Engineer: The target is a TetR-like C-terminal domain-containing protein from Streptomyces: MFGNKAGLLSSLYEEAVRLFVARLAAIHPTDNPANDVIRLGLAYRDYAVANPYLYAVLFSDRTVRCRSESDRPREVVEAYRPLVDAVRRGQRAGQFSSASAPEVIALSVWGTAHGLVSLVLSGNEPSELAVADCYERTLRALVAGWREEGRVPAFVDVT

The starting design is a 94-residue minibinder: SSSLSSMTVDDLLDIPLEIYEAFKEGKIEEYVKKLIGNLSPDKKAEIERAAAEKQKKVEEIKKKYEDDEEEEEEEIQKEAASLLAAILQVMARQ

Predicted structure:
């Protein structure tokens, strides 16, 4: 009985991961990797808004805790790989700074997308500004920031 | 059990065990009908078709793994999870 429940939740998590990964994998690489990062970020939002329950399963404490029941567990971080690959291609093309590992840049994009989407899905958007009106612009500003890494003015030393 | 639309995510995460048991008893179509009673006719029809197809696959799984209870359980769990994922996708559509 108890083992069946954990196995069922693990199976649901893995199915949710499979569908999510498949959606992002459909965003095929182009000759503009920086734009591919934006396209992946838009697909992320579009998936989460269209599939709020399955999106919640990906980050639910109950399902995440059960994922270790498998020898080869699928993980939500699998969706991260296309993003890392797009950033790496962008670094090779001179579209992103090479001073940071591509994993760091990709994580900043994912964290931003997740945070904005979570505000939408929880109904916690500021009343005067919808995430829909700034989501793409926010991602583009973030990408621009990573192109300019190392050119940002020094901040005040806080000791 | 009433409409899915009144359930939280935590409530929905308790359904997989009920779906699993309904598959084992050959009663998934009956169970789903009760679960989705408040959904639109088009959504109900879509989910009922998926449930019927999954029940057929579960009956094949029972025959295929008749002497391997552990593998049978794993395969039925996958079908239960797949059906629940499909229900969640249909529920989310406007």
């Amino acid at each position: 009985m108890f083992g069946n429940k954990a196995g069922l939740l693990s199976s649901l998590y893995e199915e949710a991961v499979r569908l999510f990964v498949a959606r992002l994998a459909a965003i095929h690489p182009t000759d503009n990797p920086a734009n591919d990062v934006i396209r992946l970020g838009l697909a992320y939002r579009d998936y989460a808004v269209a599939n709020p329950y399955l999106y919640a399963v990906l980050f639910s404490d109950r399902t995440v805790r059960c994922r270790s029941e498998s020898d080869r567990p699928r993980e939500v971080v699998e969706a991260y790989r296309p993003l890392v690959d797009a950033v790496r291609r962008g670094q090779r093309a001179g579209q992103f700074s090479s001073a940071s590992a591509p994993e760091v840049i990709a994580l900043s994009v994912w964290g931003t997308a997740h945070g904005l989407v979570s505000l939408v899905l929880s109904g916690n958007e500021p009343s005067e500004l919808a995430v829909a009106d700034c989501y793409e612009r926010t991602l583009r500003a973030l990408v621009a920031g990573w192109r300019e890494e190392g050119r940002v003015p020094a901040f005040v030393d806080v000791t | 059990s009433s409409s899915l639309s009144s359930m939280t995510v935590d409530d929905l995460l308790d359904i997989p065990l009920e779906i699993y048991e309904a598959f084992k008893e050959g009663k998934i179509e009956e169970y789903v009908k009760k679960l989705i009673g408040n959904l639109s006719p088009d959504k109900k029809a879509e989910i009922e078709r998926a449930a019927a197809e999954k029940q057929k696959k579960v009956e094949e799984i029972k025959k295929k793994y008749e002497d391997d209870e552990e593998e049978e359980e794993e395969e039925i769990q996958k079908e239960a999870a797949s059906l629940l994922a499909a229900i969640l996708q249909v529920m989310a559509r406007q």

Where do they meet?

Analyst: Binder helices 1 and 4 cover a largely hydrophobic patch, including target L8, L9, L12, Y53 and L54, with K5 and R62 offering positive charge. All structures and outcomes here are computed from modelled interfaces, not measured.

Engineer: Binder L13 touches target L9, R62 and T63, and binder A92 touches target P52. Does L13V with A92E help or hurt?

Analyst: It is predicted to hurt, and the model cannot place the variant reliably. Valine may reach too little of the surface, or glutamate may sit poorly beside proline. Either could be responsible.

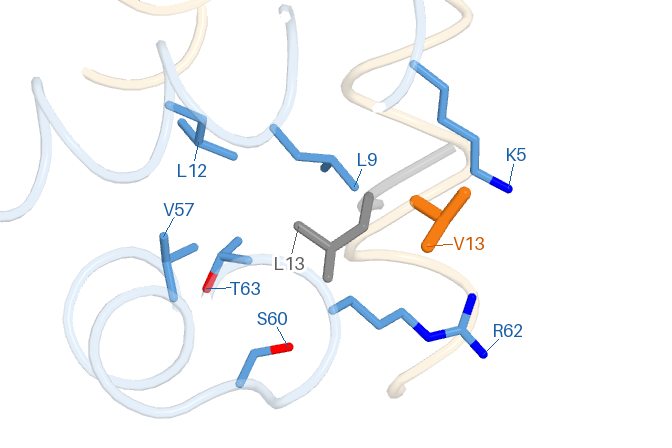
L13V, with the old side chain gray, the new one orange, and target residues including L9, R62 and T63 blue. These views use one predicted model apiece and draw its polar contacts as dashes; the discussion ignores those that don't recur across predictions.

Engineer: Binder L12 rests on target Y53, while binder L17 grazes target M1, N4 and L8. In which direction do L12M and L17E push predicted binding?

Analyst: Upward, so both enter the running best. M12 keeps the Y53 contact, and E17 brushes target K5 and L8. Flexible methionine may fit the ring better, or glutamate may suit the nearby lysine, but their effects aren't separated.

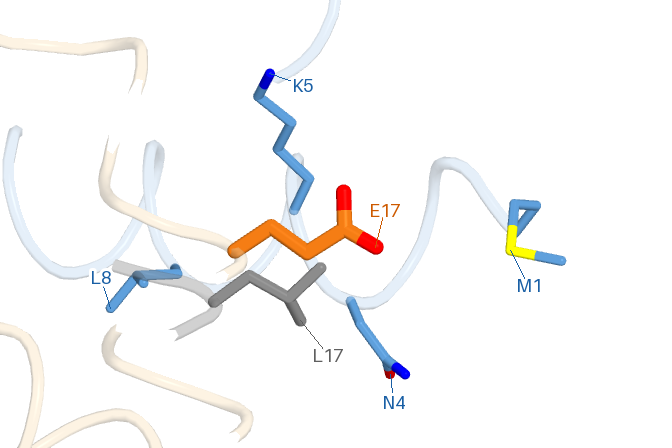
L17E beside target M1, N4, K5 and L8.

Engineer: Binder S82 has no consistent partner. Is the S82K variant predicted to bind less well than the running best?

Analyst: No, comparable binding is expected, and the edit isn't kept. Lysine reaches target E15, but exposed opposite charges often gain little over their contacts with water.

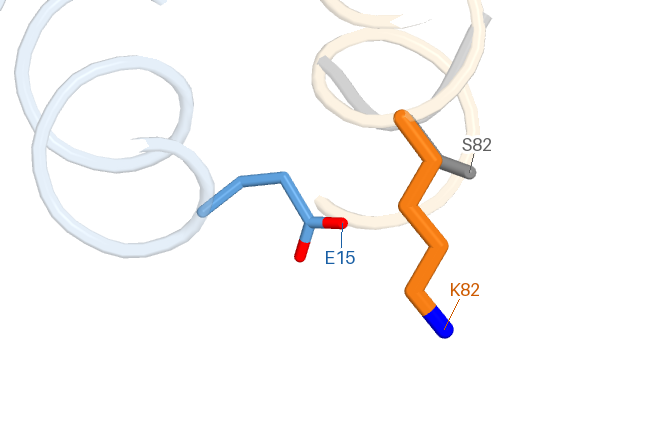
S82K beside target E15.

Engineer: Binder Y20 meets target N4, and binder M91 meets target Y53. Does Y20H with M91L help or hurt?

Analyst: Neither, in the prediction, so the running best stands. Both replacements keep the same partners, suggesting some tolerance for related side chains.

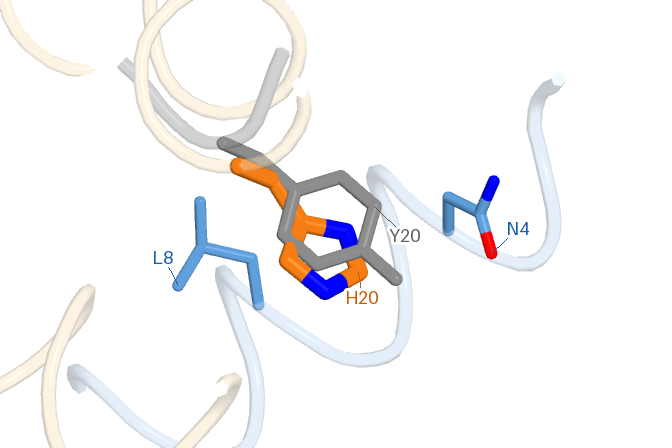
Y20H near target N4 and L8.

Engineer: Binder Q77 lies against target G7 and L8. Which way does Q77N push binding when paired with S82K, at the otherwise idle serine?

Analyst: Predicted binding rises, and both are carried forward. N77 touches target L8, binder A80 joins it there, and K82 only skims target E15. Since S82K alone changes little, the shorter amide may be letting helix 4 settle, though Q77N is never tried alone.

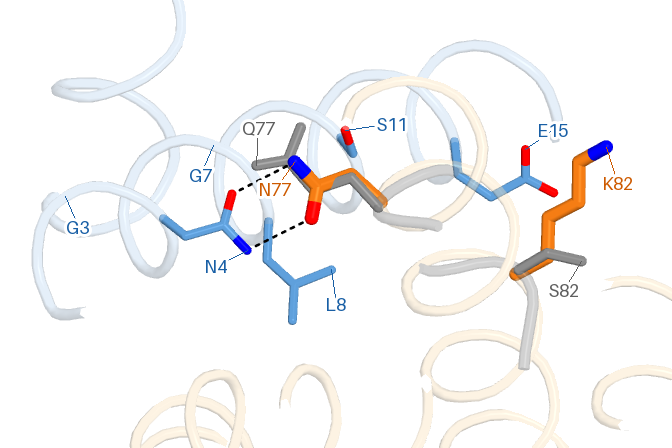
Q77N and S82K with target residues including G7, L8 and E15.

Engineer: Binder A81 sits against target S11 and L12, and binder Q89 against target L54. Is weaker binding predicted for A81N with Q89S?

Analyst: Yes, much weaker binding is predicted, with no dependable pose, so both are dropped. Asparagine may crowd a tight spot, while serine may fall short of L54.

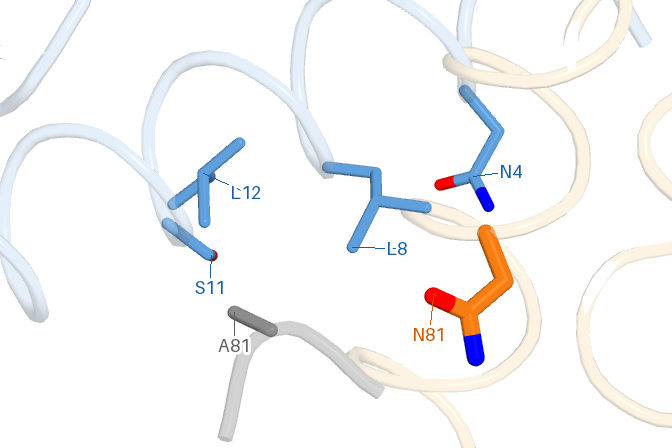
A81N laid onto the earlier design's pose, near target L8, S11 and L12.

Engineer: Binder P16, in helix 1, contacts target L8 and L9. Does P16L help or hurt?

Analyst: It helps greatly in the prediction and joins the running best. L16 nestles against target L8 and L12. Binder M7 gains target Y53, and binder V9 gains target V57 and R62, although binder Y20, A80 and M91 lose contacts. Leucine probably fills the hydrophobic patch better, and it restores the backbone hydrogen-bond donor that proline denies a helix.

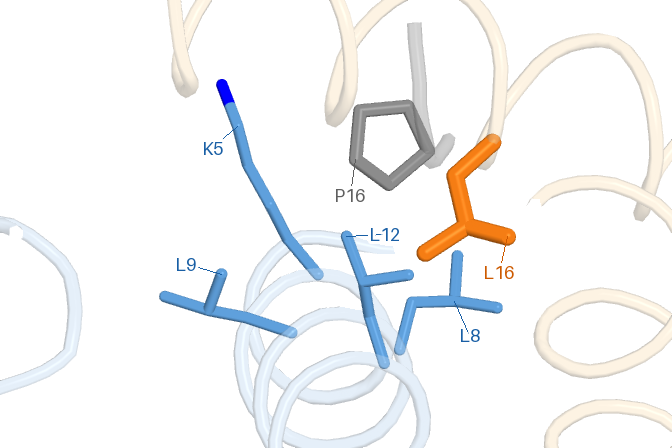
P16L among target K5, L8, L9 and L12.

Engineer: Binder L4, in a loop, only grazes target Y53. In which direction does L4M push binding?

Analyst: Nowhere; predicted binding stays put, as does the running best. M4 touches target P52 and makes a backbone hydrogen bond to Y53, and binder E21 reaches target M1. These added contacts bring no evident benefit.

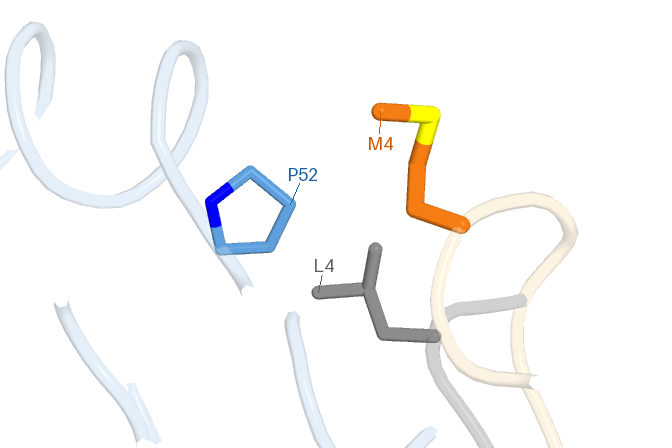
L4M near target P52, with the old binder laid onto the new pose.

Engineer: Binder E21 has no lasting contact, and binder A81 still faces target S11 and L12. Would one anticipate a loss from E21I with A81L?

Analyst: Yes, a large predicted loss, and neither is kept. I21 stays clear of the target, while L81 touches target S11 and E15 and no longer L12. Helix 1 contacts rearrange too, with binder L16 leaving target L12. Bulk at 81 may prop the helices apart, though E21I could contribute.

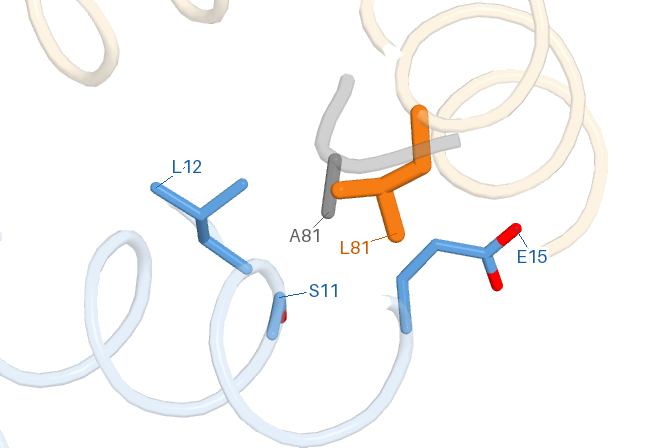
A81L beside target S11, L12 and E15.

Engineer: Back to binder L4 and its glancing contact with target Y53. Does L4S help or hurt?

Analyst: Neither, as modelled, and leucine stays. Serine makes no regular contact. With leucine, methionine and serine faring alike, this position seems to contribute little.

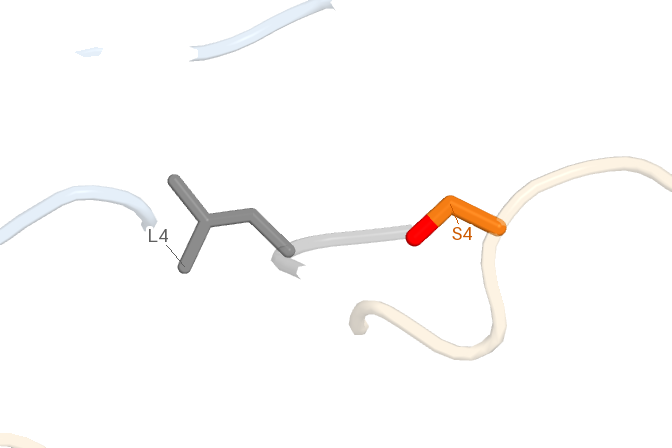
L4S, with the old binder laid onto the new pose and no target residue close enough to draw.

Engineer: Binder L84 presses on target L12. Where does L84K push binding?

Analyst: Sharply downward, by prediction, so it is discarded. Lysine hardly reaches target L8 and L12, and the binder shifts. Binder D14 and E17 form salt bridges with target R62 and K5, respectively, but binder M7 and V9 lose the contacts gained with P16L. Burying a charge among leucines is probably too costly for those bridges to offset.

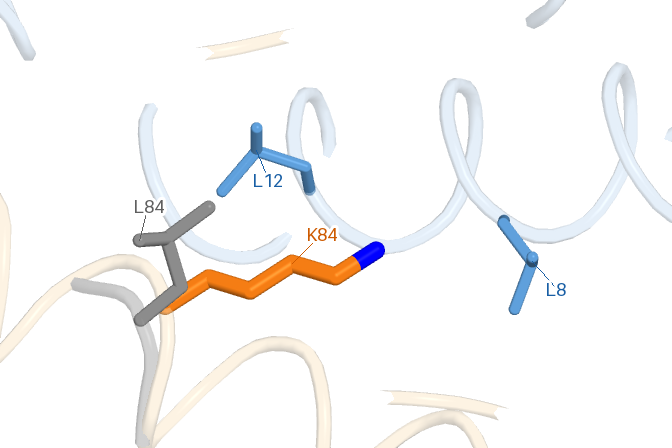
L84K beside target L8 and L12.

Engineer: Binder M7 touches target Y53, and binder E73 touches target N4. Is weaker binding expected from M7L with E73Q?

Analyst: No, similar binding is predicted, and the running best is unchanged. L7 still covers Y53, and Q73 adds a hydrogen bond to N4, perhaps merely replacing one made with water.

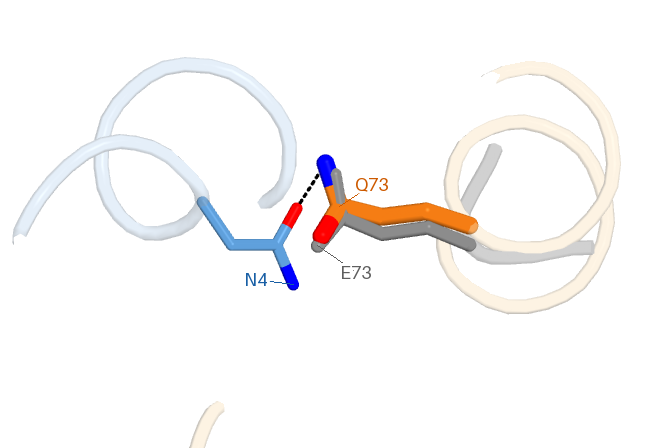
E73Q beside target N4.

Engineer: Binder E17 lies along target K5 and L8, and binder A81 against target S11 and L12. Does E17R with A81F help or hurt?

Analyst: It is predicted to hurt badly, leaving no trustworthy pose, and both are dropped. Arginine could repel K5, and phenylalanine could clash. Three different enlargements of A81 accompany large losses, which suggests limited room, although each comes with a second edit.

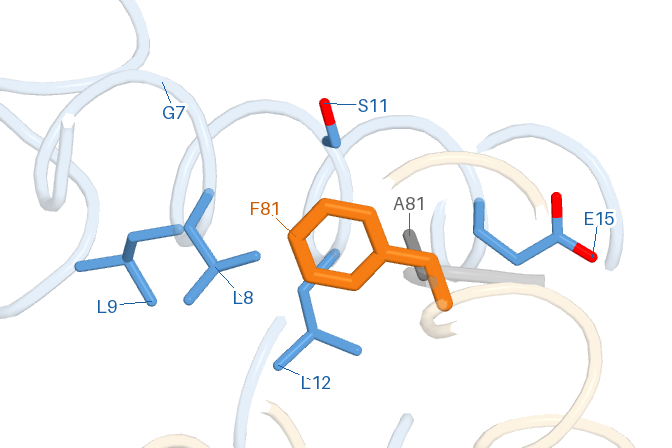
A81F with target residues including L8, S11, L12 and E15.

Engineer: In the running best, binder N77 hydrogen-bonds to target N4 and touches target L8. In which direction does N77F push binding?

Analyst: Predicted binding holds level, so asparagine stays. The ring spreads over target N4, G7 and L8. Binder E73 loses target N4, while binder D14 gains a salt bridge to target K5. Broader packing may offset the lost hydrogen bond, so small size is apparently no requirement here.

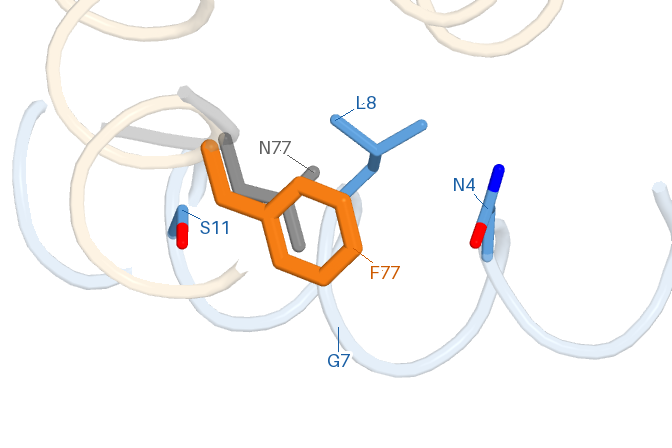
N77F against target N4, G7, L8 and S11.

Engineer: Take binder M7, on target Y53, and binder N77, on target N4 and L8. Is weaker binding predicted for M7L with N77F?

Analyst: No, comparable binding is expected, and neither is kept. L7 holds Y53, and F77 covers target G7 and L8. Binder E73 again leaves target N4, and binder E17 forms a salt bridge with target K5. Both edited positions appear accommodating.

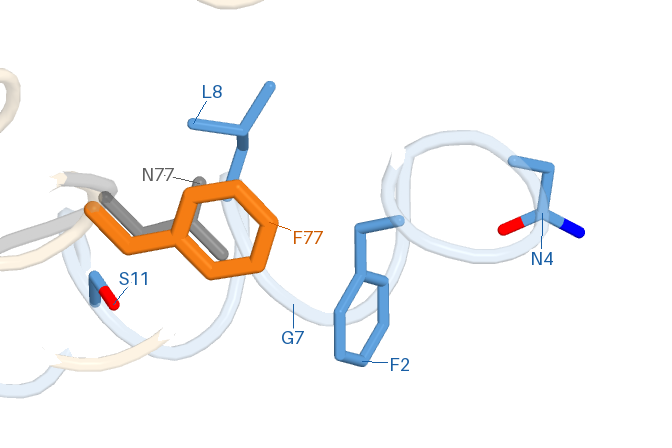
N77F among target F2, N4, G7, L8 and S11.

Engineer: Which design comes out best overall?

Analyst: The one carrying L12M, P16L, L17E, Q77N and S82K. It has a confidently modelled interface and is predicted to bind far better than the start: SSSLSSMTVDDMLDILEEIYEAFKEGKIEEYVKKLIGNLSPDKKAEIERAAAEKQKKVEEIKKKYEDDEEEEEEEINKEAAKLLAAILQVMARQ

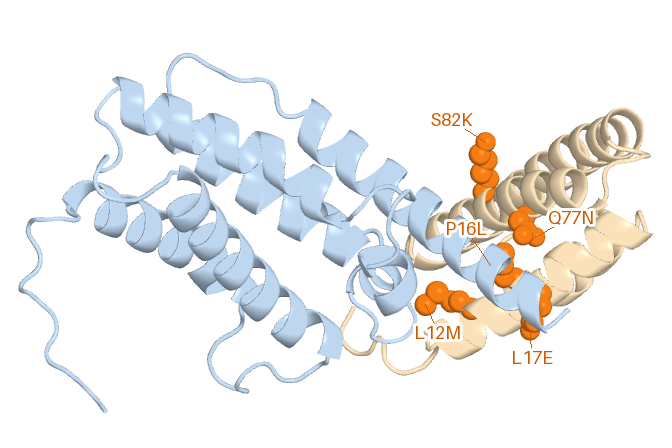
The final complex, with the target pale blue, the binder pale orange, and side chains differing from the start as orange spheres.

Engineer: What does this target want from a binder?

Analyst: The predictions favor a hydrophobic center, most clearly leucines at binder 16 and 84 against the target's L8 and L12 patch. Alanine at binder 81 appears to suit the close approach to target S11 and L12. Nonpolar binder M7, V9, M12, L13 and L88 extend the cover across target L9, Y53, L54, A56 and V57.

At the rim, binder D10 pairs with target R62, binder E17 lies beside target K5, and binder N77 and Q89 hydrogen-bond to target N4 and N51. Binder positions 4, 7, 73, 77 and 82 allow some variation, and extra rim contacts bring little predicted gain. The predictions argue against proline at 16, lysine at 84 and, less directly, anything bulkier than alanine at 81.